Reading an Interface on a C40 Peptidase, One Change at a Time

The target is a C40 family peptidase from the bacterium Polaribacter, possibly just one domain of the protein. Enzymes of this family typically cut peptides of the bacterial cell wall. Its sequence is:
MRKWYIVLLILSLVITSCSSTKNVNNSSRKRVNKTVSKVDRVVANALKYEGVKYRFGGTTTKGMDCSGIVYVSYLEENIQLPRISRDMAKRGRKIALKKAKKGDLLFFKTSKKGRGINHVGLIIAVSNGSIRFIHATTSKGVIISDLSQKYWKNAYVKTNRIL

The binder is a minibinder of 86 residues, and its starting sequence is:
MSDDREVYIFPIEDDDGEPGLYFSLDEDSVPDIPGAYDPETKEIRVVDAEKGIDRVIDLVEAGVDPDDLDALKEVFREEARELLAE

Folding the sequences together gives this model.
Amino acid sequence: MRKWYIVLLILSLVITSCSSTKNVNNSSRKRVNKTVSKVDRVVANALKYEGVKYRFGGTTTKGMDCSGIVYVSYLEENIQLPRISRDMAKRGRKIALKKAKKGDLLFFKTSKKGRGINHVGLIIAVSNGSIRFIHATTSKGVIISDLSQKYWKNAYVKTNRIL
Amino acid sequence: MSDDREVYIFPIEDDDGEPGLYFSLDEDSVPDIPGAYDPETKEIRVVDAEKGIDRVIDLVEAGVDPDDLDALKEVFREEARELLAE
């Protein structure tokens, strides 16, 4: 009976040591949070909406349009962009495509008869010349595309950096 | 009302080239409460993205003439005012 209380006390100390390990994990989370850039958070905000259906004027899981997903992803980081893609294209600074990075905005003209920019996507990854971006499309809703896809490559107009 | 806020209109195209209108209470297109009119569905959508509010007004069901631009502006103005007051 008395020796069992000693074993229980030792187990309590081990649990306390596990709490110290949890504190180390909390320090690792704090370090990760300190290294998680605002750009990384904007991209994470957008990725939550993958698979959401297309809705003109939408910014929620009920449906989104192309500028809607970009608008809300930046707004969640307290950066308020214009609501429409052609005006978003006037914000930030123009980036040469070969210098594009995660978080940059890709602007497109998808209508041959239209007069300008009517579509926008958010770069989520750049690797070995591959540029992947998230955007809401009328046909498929919120999807990830590669800029090397002929349709998007041919529609591409410019890249802007907000952050 | 004589104190009605002005509604600004921004014509746009979707990625298929189909037309639509965006509404704002602000002259620039950086609205606190964005609104949109879809001519295909005859709906006005009014959104508060920070609160996750998404209101849809069916103009035909509401008895609003979808071709009356001033009526469309009024629908948006009333909904935006309600959201700003909440």
């Amino acid at each position: 009976m008395r020796k069992w209380y000693i074993v229980l006390l030792i187990l309590s100390l081990v649990i306390t040591s596990c709490s110290s390990t949890k504190n180390v994990n909390n320090s690792s989370r704090k370090r990760v949070n300190k290294t998680v850039s605002k750009v990384d958070r904007v991209v994470a905000n957008a990725l939550k909406y993958e698979g959401v259906k297309y809705r003109f004027g939408g910014t929620t899981t009920k449906g989104m349009d192309c500028s809607g997903i970009v608008y809300v992803s930046y707004l969640e980081e307290n950066i308020q962009l214009p609501r429409i893609s052609r005006d978003m294209a006037k914000r930030g600074r123009k980036i040469a495509l070969k210098k594009a990075k995660k978080g940059d905005l890709l602007f497109f003209k998808t209508s041959k008869k239209g007069r300008g920019i009517n579509h926008v996507g958010l770069i989520i990854a750049v690797s070995n010349g591959s540029i992947r971006f998230i955007h809401a499309t009328t046909s498929k809703g919120v999807i990830i595309s590669d800029l090397s896809q002929k349709y998007w490559k041919n529609a591409y107009v410019k890249t802007n950096r907000i952050l | 009302m004589s104190d009605d806020r002005e509604v600004y209109i921004f014509p746009i195209e979707d990625d298929d080239g189909e037309p639509g209108l965006y509404f704002s209470l602000d002259e620039d297109s950086v609205p606190d409460i964005p609104g949109a009119y879809d001519p295909e569905t005859k709906e006005i959508r009014v959104v508060d993205a920070e609160k996750g509010i998404d209101r849809v007004i069916d103009l035909v069901e509401a008895g609003v003439d979808p071709d009356d631009l001033d009526a469309l502006k009024e629908v948006f103005r009333e909904e935006a005012r309600e959201l700003l007051a909440e």

Every structure and every outcome below is computed from modelled complexes, not measured at the bench.

In the starting model, the binder lays its first strand and the loop after it across the target. Phe10 and Ile12 rest on the target's Ile84, and Ile12 also touches the target's Phe56. Further along, the binder's Asp14, Asp15 and Asp16 reach the target's Thr110, Asn118, His119 and Thr138. On the second strand, Tyr22 sits among the target's Phe56, Gly57, Arg83 and Ile84. Residues 29 to 34 line a loop near the target's Gln80 and Arg83, while Arg45 lies beside the target's Arg55. Each variant below is compared with the best design so far.

1. The first variant makes two changes in the acidic loop, Asp15→Thr and Asp16→Leu. Predicted affinity decreases sharply, and the starting design stays in place. Asp15 had been busy: its backbone hydrogen-bonds to the target's Thr110, and its side chain bonds to Thr138 and packs against His119. Asp16 also bonds to Thr138. The variant has no reliable modelled placement, so its new contacts cannot be read. A likely factor is polarity, since leucine's side chain cannot hydrogen-bond as aspartate's does.

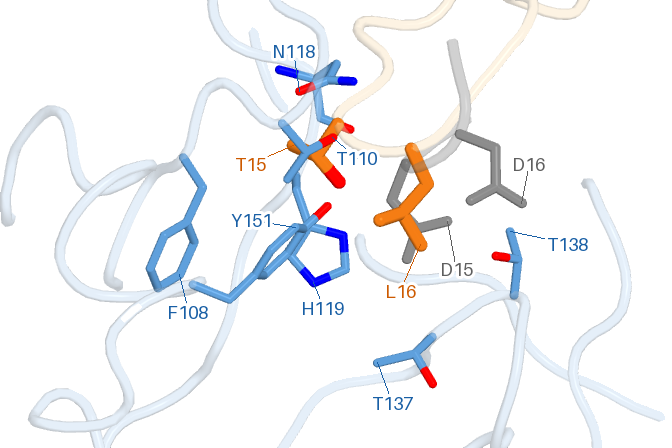
Asp15→Thr and Asp16→Leu near the target's Thr110, His119 and Thr138, with the old side chains gray, the new ones orange and the target's residues blue. The close-ups each come from a single predicted structure, whose polar contacts are dashed; the discussion ignores those that don't recur across predictions.

2. Next come Asp14→Arg on the first strand and Ala49→Gly in a distant loop. Together they are predicted to diminish binding greatly, so neither is kept. Asp14 bonds through its backbone to the target's Asn118 and packs on Thr138; Ala49 only grazes Thr59, Tyr71, Val72 and Leu75. Arginine is much larger than aspartate and opposite in charge, which may upset this edge, but the pair cannot be separated.

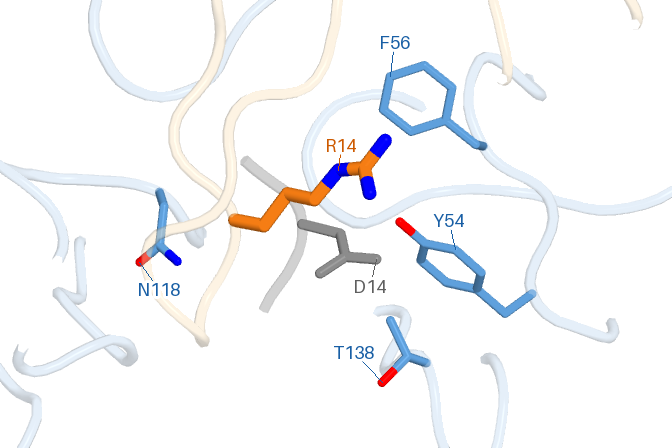
Asp14→Arg beside the target's Tyr54, Asn118 and Thr138.

3. This variant combines Asp15→Ser, Asp32→His, Ala36→Tyr and Glu50→Met. The modelled interface deteriorates badly, and the starting design remains the best. Asp15 gives up its charge for a smaller polar group, while Ala36, which packs on the target's Phe56, becomes a bulky aromatic. Asp32 and Glu50 had touched the target's Gln80 and Leu75 respectively. Lost charge and added bulk are both plausible causes, and nothing here tells them apart.

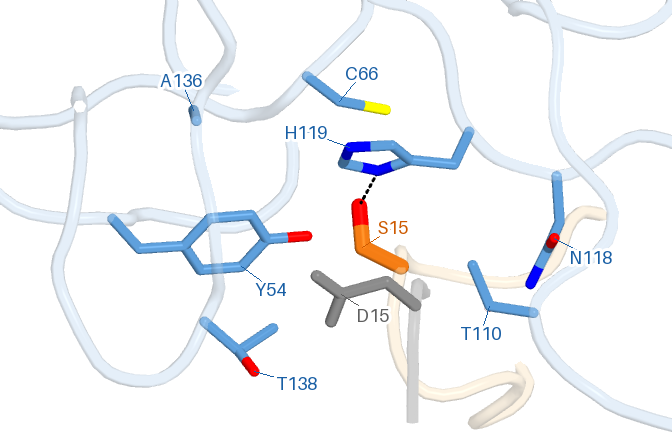
Asp15→Ser near the target's Thr110, His119 and Thr138.

4. Four changes follow: Ile12→Trp, Leu21→Tyr, Val47→Gln and Glu50→Ile. Predicted affinity falls steeply, and all four are dropped. Ile12 had packed on the target's Phe56 and Ile84, and Val47 on Thr59; Leu21 made only slight contact with Phe56. Tryptophan may be too large for the place isoleucine filled, though any of its companions could share the blame.

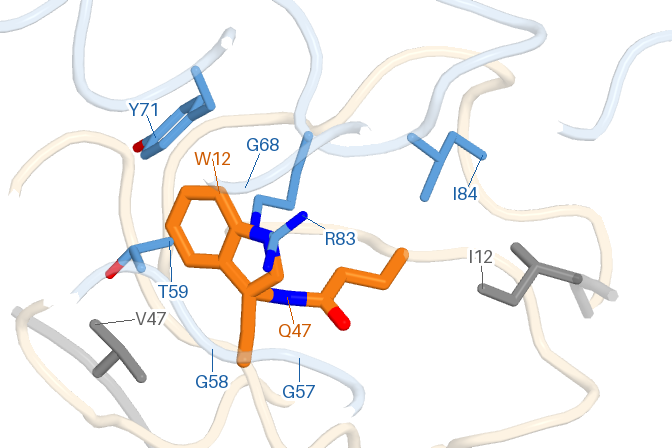
Ile12→Trp and Val47→Gln, with the target's Thr59, Arg83 and Ile84 among the residues drawn.

5. Here Tyr22→Phe is paired with Glu50→Ala. Predicted affinity increases, and both changes are carried forward. Tyr22 had hydrogen-bonded to the target's Asp65 and Arg83; Phe22 loses those bonds yet keeps its packing on Phe56, Gly57, Arg83 and Ile84. Ala50 now only brushes Leu75. The gain arrives despite fewer polar contacts, perhaps because a purely apolar ring suits this packing, but the share owed to position 50 is unknown.

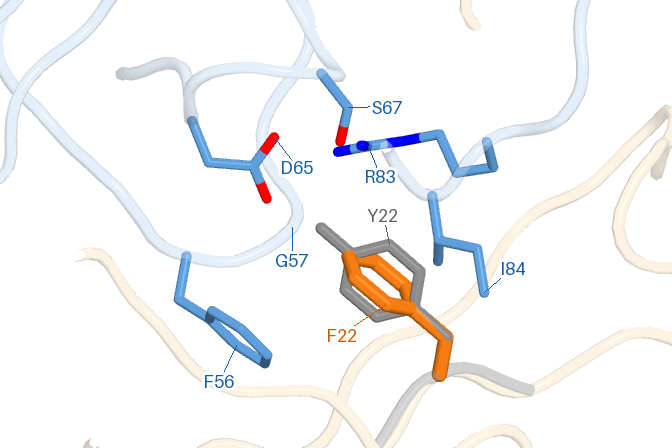
Tyr22→Phe among the target's Phe56, Asp65, Arg83 and Ile84.

6. The changes are Pro11→Glu and Arg45→Ala. This variant is predicted to bind less well than the best design so far, which stands. Residue 11 keeps its backbone hydrogen bond to the target's Arg86. Arg45 had packed on Arg55 and Gly57 and bonded to the backbone of Phe56, whereas Ala45 touches nothing steadily. Alanine is probably too short to replace those contacts, even though it removes a like charge from beside Arg55.

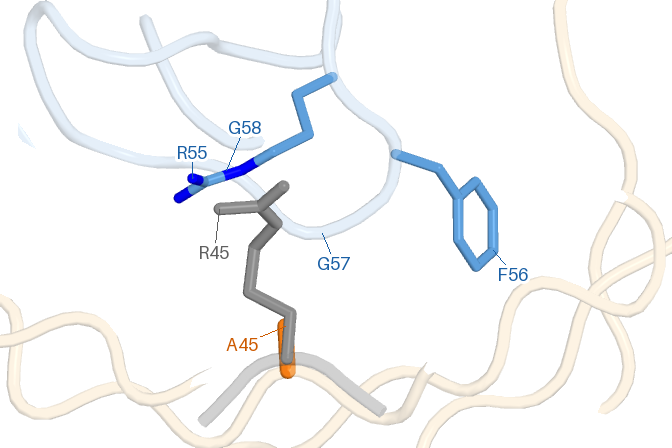
Arg45→Ala near the target's Arg55, Phe56 and Gly57.

7. Two neighbours in the loop change together, Pro31→Gly and Asp32→His. The modelled interface improves, and this becomes the best design so far. Direct contacts actually thin out: residue 31 keeps its backbone bond to the target's Tyr71 but loses the one to Gln80 and its packing on Arg83, and residue 32 loses its bond to Gln80. Val30 takes over from Ser29 in a backbone pairing with Arg83. Glycine is more flexible than proline, which may let the loop settle differently, but the contacts do not fully explain the gain.

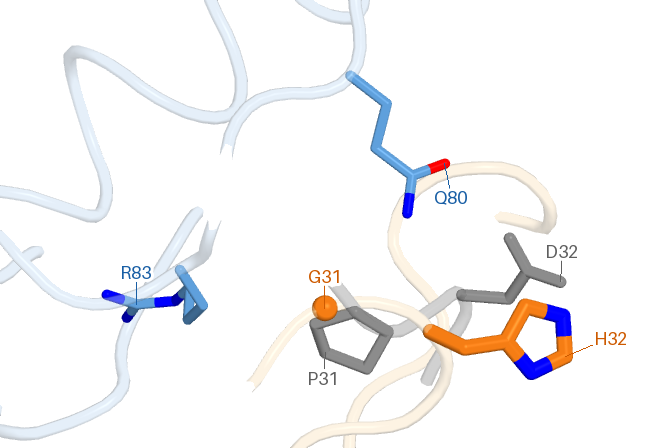
Pro31→Gly and Asp32→His beside the target's Gln80 and Arg83.

8. Asp15→Ala now joins Arg45→Leu. Predicted affinity decreases, so the previous design is retained. Ala15 keeps its backbone bond to the target's Thr110 and some packing on His119, but loses every side-chain bond to Thr138. Leu45 still packs on Arg55 and Gly57. The missing carboxylate is a reasonable suspect, since alanine's side chain cannot form hydrogen bonds, though position 45 changed as well.

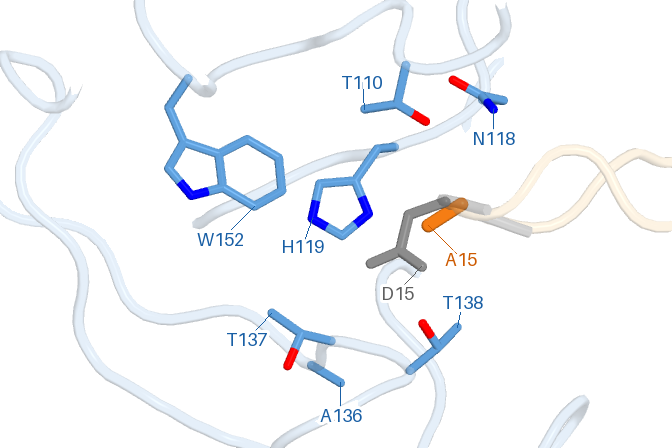
Asp15→Ala near the target's Thr110, His119 and Thr138.

9. Asp15→Ala returns, this time with Ile12→Ser. Binding is predicted to weaken severely, and neither change is kept. Ser12 still touches the target's Phe56 but not Ile84, and Ala15 has no steady contact left. The damage spreads: Phe10 comes off Ile84, and Asp14 loses both its backbone bond to Asn118 and its packing on Thr138. Small side chains at both positions probably leave the first strand poorly anchored.

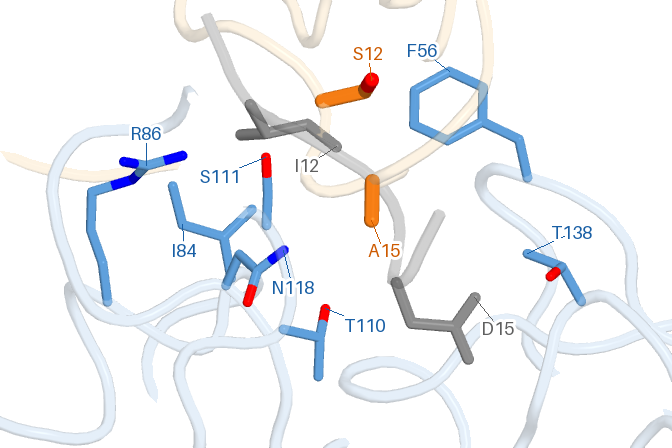
Ile12→Ser and Asp15→Ala, with the target's Phe56, Ile84, Thr110 and Thr138 among the residues drawn.

10. This variant carries Ile12→Val, Glu13→Gly, Phe22→Leu and Asp38→Glu. The modelled interface deteriorates heavily, with no dependable placement, and the best design is unchanged. Phe22 had packed on the target's Phe56, Gly57, Arg83 and Ile84, and Asp38 on Phe56. Leucine is apolar but not aromatic, so losing the ring may matter; with four changes at once, that remains a guess.

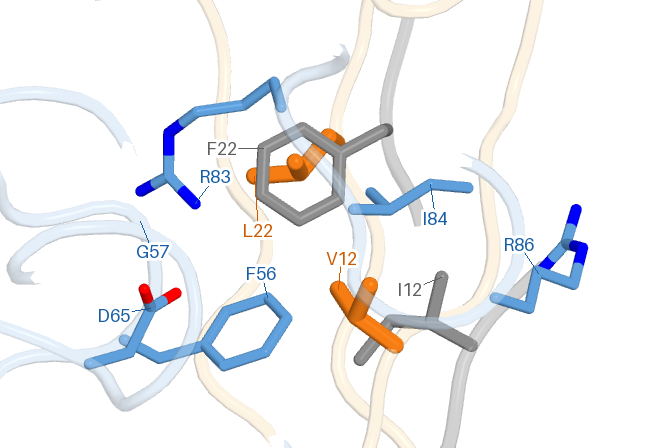
Ile12→Val and Phe22→Leu near the target's Phe56, Arg83 and Ile84.

11. Phe22→Tyr restores the original residue, alongside Val47→Phe. Predicted affinity drops by a large margin, and phenylalanine stays at 22. On paper, Tyr22 does well: it keeps its packing and bonds to the target's Asp65, Arg83 and the backbone of Gly57. Phe47 packs on Gly57, while Arg45 loses its own packing there. These contacts do not account for so large a fall, and the two changes cannot be judged separately.

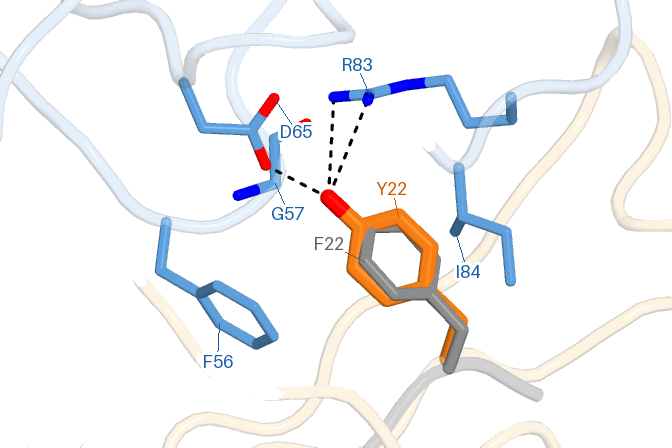
Phe22→Tyr among the target's Phe56, Gly57, Asp65, Arg83 and Ile84.

12. Four changes come together: Ile9→Val, Ile12→Asp, Asp14→Asn and Asp54→Asn. They are predicted to boost binding, and all four are carried forward. Asp12 still packs on the target's Phe56 and Ile84 and adds a salt bridge to Arg86. Asn14 keeps its backbone bond to Asn118 and gains packing on Tyr54. Asn54 settles onto Thr60, while residue 9 touches nothing steadily in either form. The opposite charges of Asp12 and Arg86 offer a likely reason, though not a proven one.

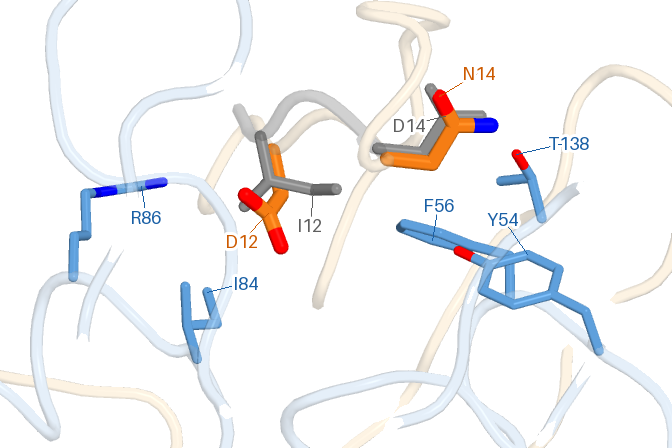
Ile12→Asp and Asp14→Asn near the target's Tyr54, Phe56, Ile84, Arg86 and Thr138.

13. The first strand changes again with Asp12→Glu and Glu13→Arg, accompanied by Ala36→Val and Tyr37→Glu. Predicted affinity decreases greatly, and the best design so far holds. Asp12 had its salt bridge to the target's Arg86, Glu13 packed on Asn118, and Ala36 sat on Phe56. Glutamate keeps the charge at 12, so charge alone at that position cannot explain the loss; the reversed charge at 13 is one possible cause among several.

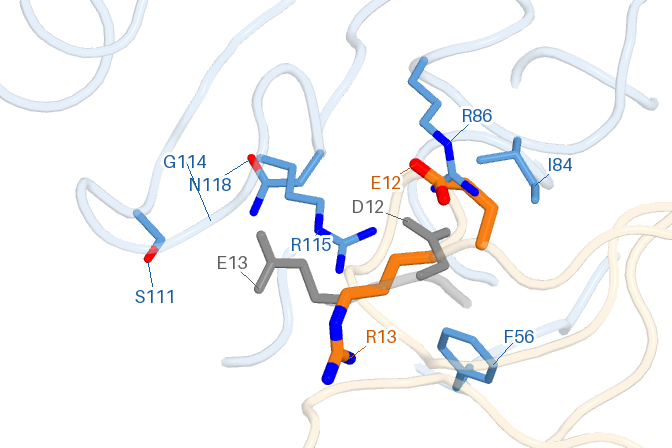
Asp12→Glu and Glu13→Arg, with the target's Ile84, Arg86 and Asn118 among the residues drawn.

14. On the second strand, Leu21→Phe is tried with Phe22→Ile. The variant is predicted to bind far less well, and both changes are discarded. Leu21 makes only light contact with the target's Phe56, whereas Phe22 packs on Phe56, Gly57, Arg83 and Ile84. Isoleucine is apolar but has no ring, which may be why it cannot stand in for phenylalanine, though the new bulk at 21 may also count.

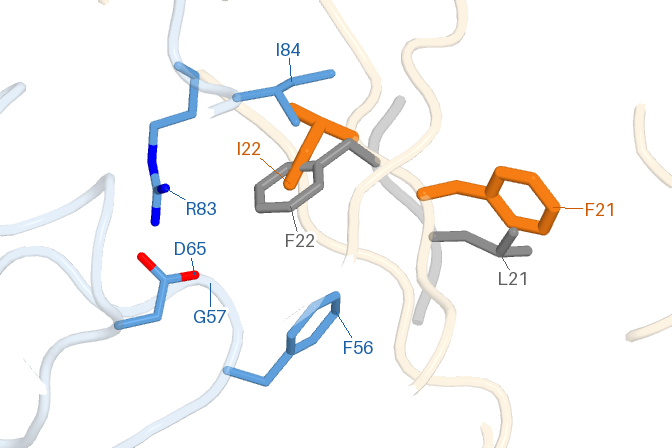
Leu21→Phe and Phe22→Ile near the target's Phe56, Arg83 and Ile84.

15. The pair here is Glu13→Ser and Ala50→Ile. The modelled interface deteriorates markedly, leaving the best design as it was. Glu13 had packed on the target's Asn118, and Ala50 had barely met Leu75. Serine is shorter and uncharged, while isoleucine adds bulk where alanine sat lightly. Either could be responsible.

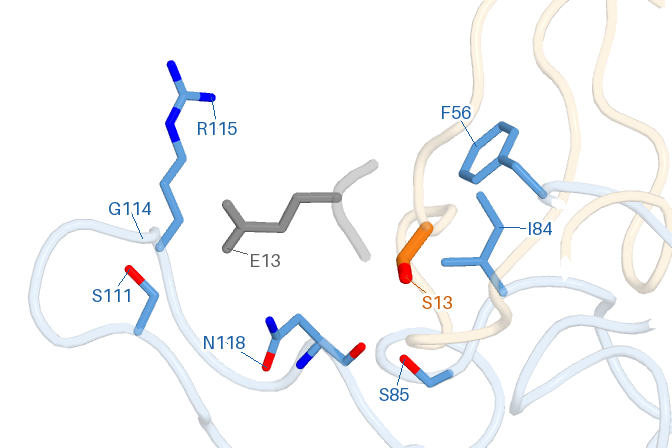
Glu13→Ser, with the target's Ser111, Arg115 and Asn118 among the residues drawn.

16. Glu13→Asp comes with His32→Arg, Ala49→Leu and Ala50→Leu. Once more predicted affinity falls a long way, and none of the four is kept. Aspartate preserves the charge at 13 but is shorter. The two leucines enlarge residues that had only skimmed the target's Tyr71, Val72 and Leu75, so crowding is a fair suspicion, not a conclusion.

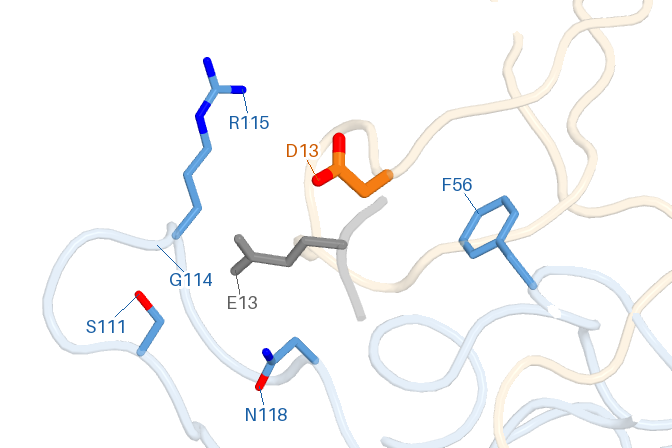
Glu13→Asp, with the target's Phe56, Arg115 and Asn118 among the residues drawn.

17. Asp15→Glu is combined with Ala50→Lys. Predicted affinity is essentially unchanged, so the earlier design stays the best so far. Glu15 keeps its backbone bond to the target's Thr110 and its side-chain bonds to Thr138, and adds one to Tyr151. It packs on Thr137 and Trp152 but leaves His119. Lys50 packs on Leu75, while Asp12 loses Phe56. Glutamate retains the acid group, which probably helps it substitute for aspartate.

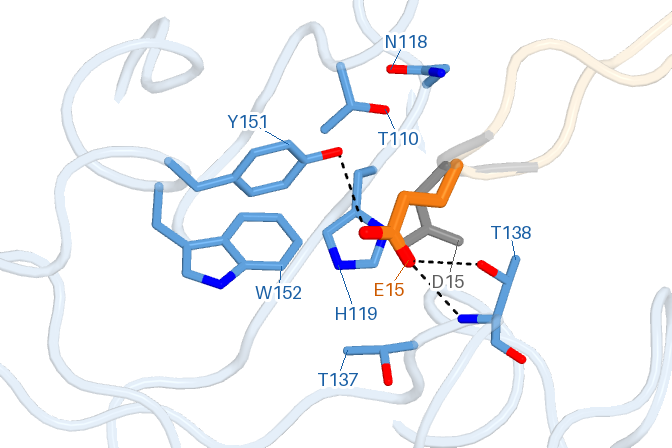
Asp15→Glu near the target's Thr110, Thr138, Tyr151 and Trp152.

18. Asn14→Asp reverses an earlier change, together with Phe23→Leu. Binding is predicted to suffer a large loss, and Asn14 and Phe23 remain. Asn14 had packed on the target's Tyr54 and Thr138 and bonded through its backbone to Asn118; Phe23 had no steady contact. Since earlier designs carried Asp14 without such a collapse, the contacts leave this result unexplained.

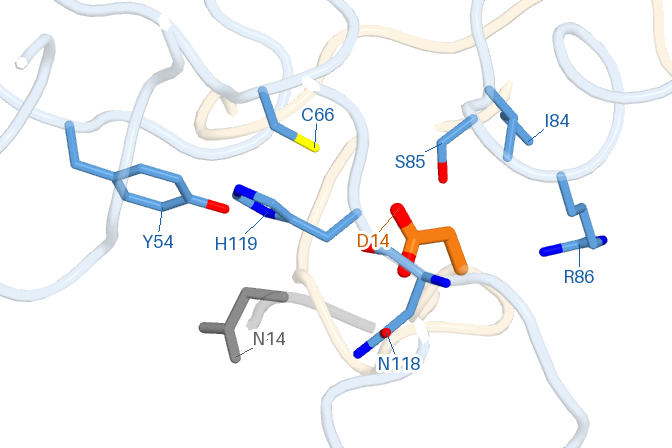
Asn14→Asp near the target's Tyr54, Arg86 and Asn118.

The best design overall is the variant from paragraph 12, predicted to bind far better than the starting design. Its sequence is:
MSDDREVYVFPDENDDGEPGLFFSLDEDSVGHIPGAYDPETKEIRVVDAAKGINRVIDLVEAGVDPDDLDALKEVFREEARELLAE

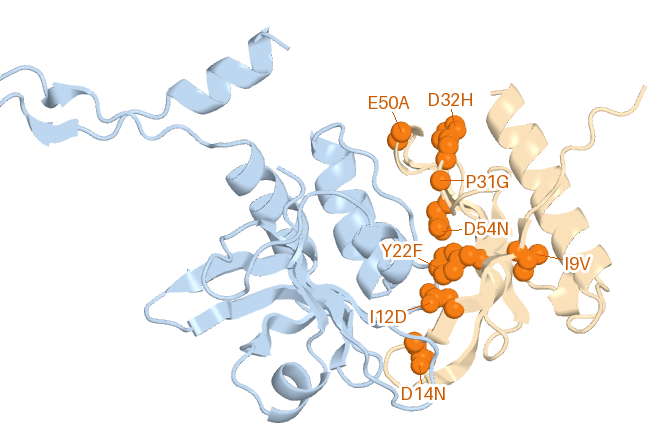
The whole complex, with the target pale blue, the binder pale orange and the side chains that differ from the start shown as orange spheres.

What does this target want from a binder? The predictions favor a first strand and loop, residues 10 to 16, that hold the target's Ile84, Arg86, Asn118 and Thr138. Position 15 gives the steadiest lesson: an acid belongs there. Glutamate matches aspartate, while alanine, serine and threonine all appear in weaker variants. At 12, aspartate can pair with Arg86, but glutamate's poor showing in a crowded combination warns against treating any acid as equal. Asparagine serves well at 14, and glutamate at 13 is best left alone, since every replacement came with a large predicted loss.

Position 22 calls for an aromatic side chain against Phe56 and Ile84, with phenylalanine favored over tyrosine; leucine and isoleucine appear only in failures. Arginine at 45 seems worth keeping despite its like-charged neighbour, Arg55. Glycine at 31 and histidine at 32 work as a pair.

Near Leu75, small alanines at 49 and 50 look safe, and lysine is tolerated at 50, but larger apolar residues there accompany large losses. The same caution applies to adding bulk at 36, beside Phe56. Most of these changes were tried in company, so they are best read as leads to test singly.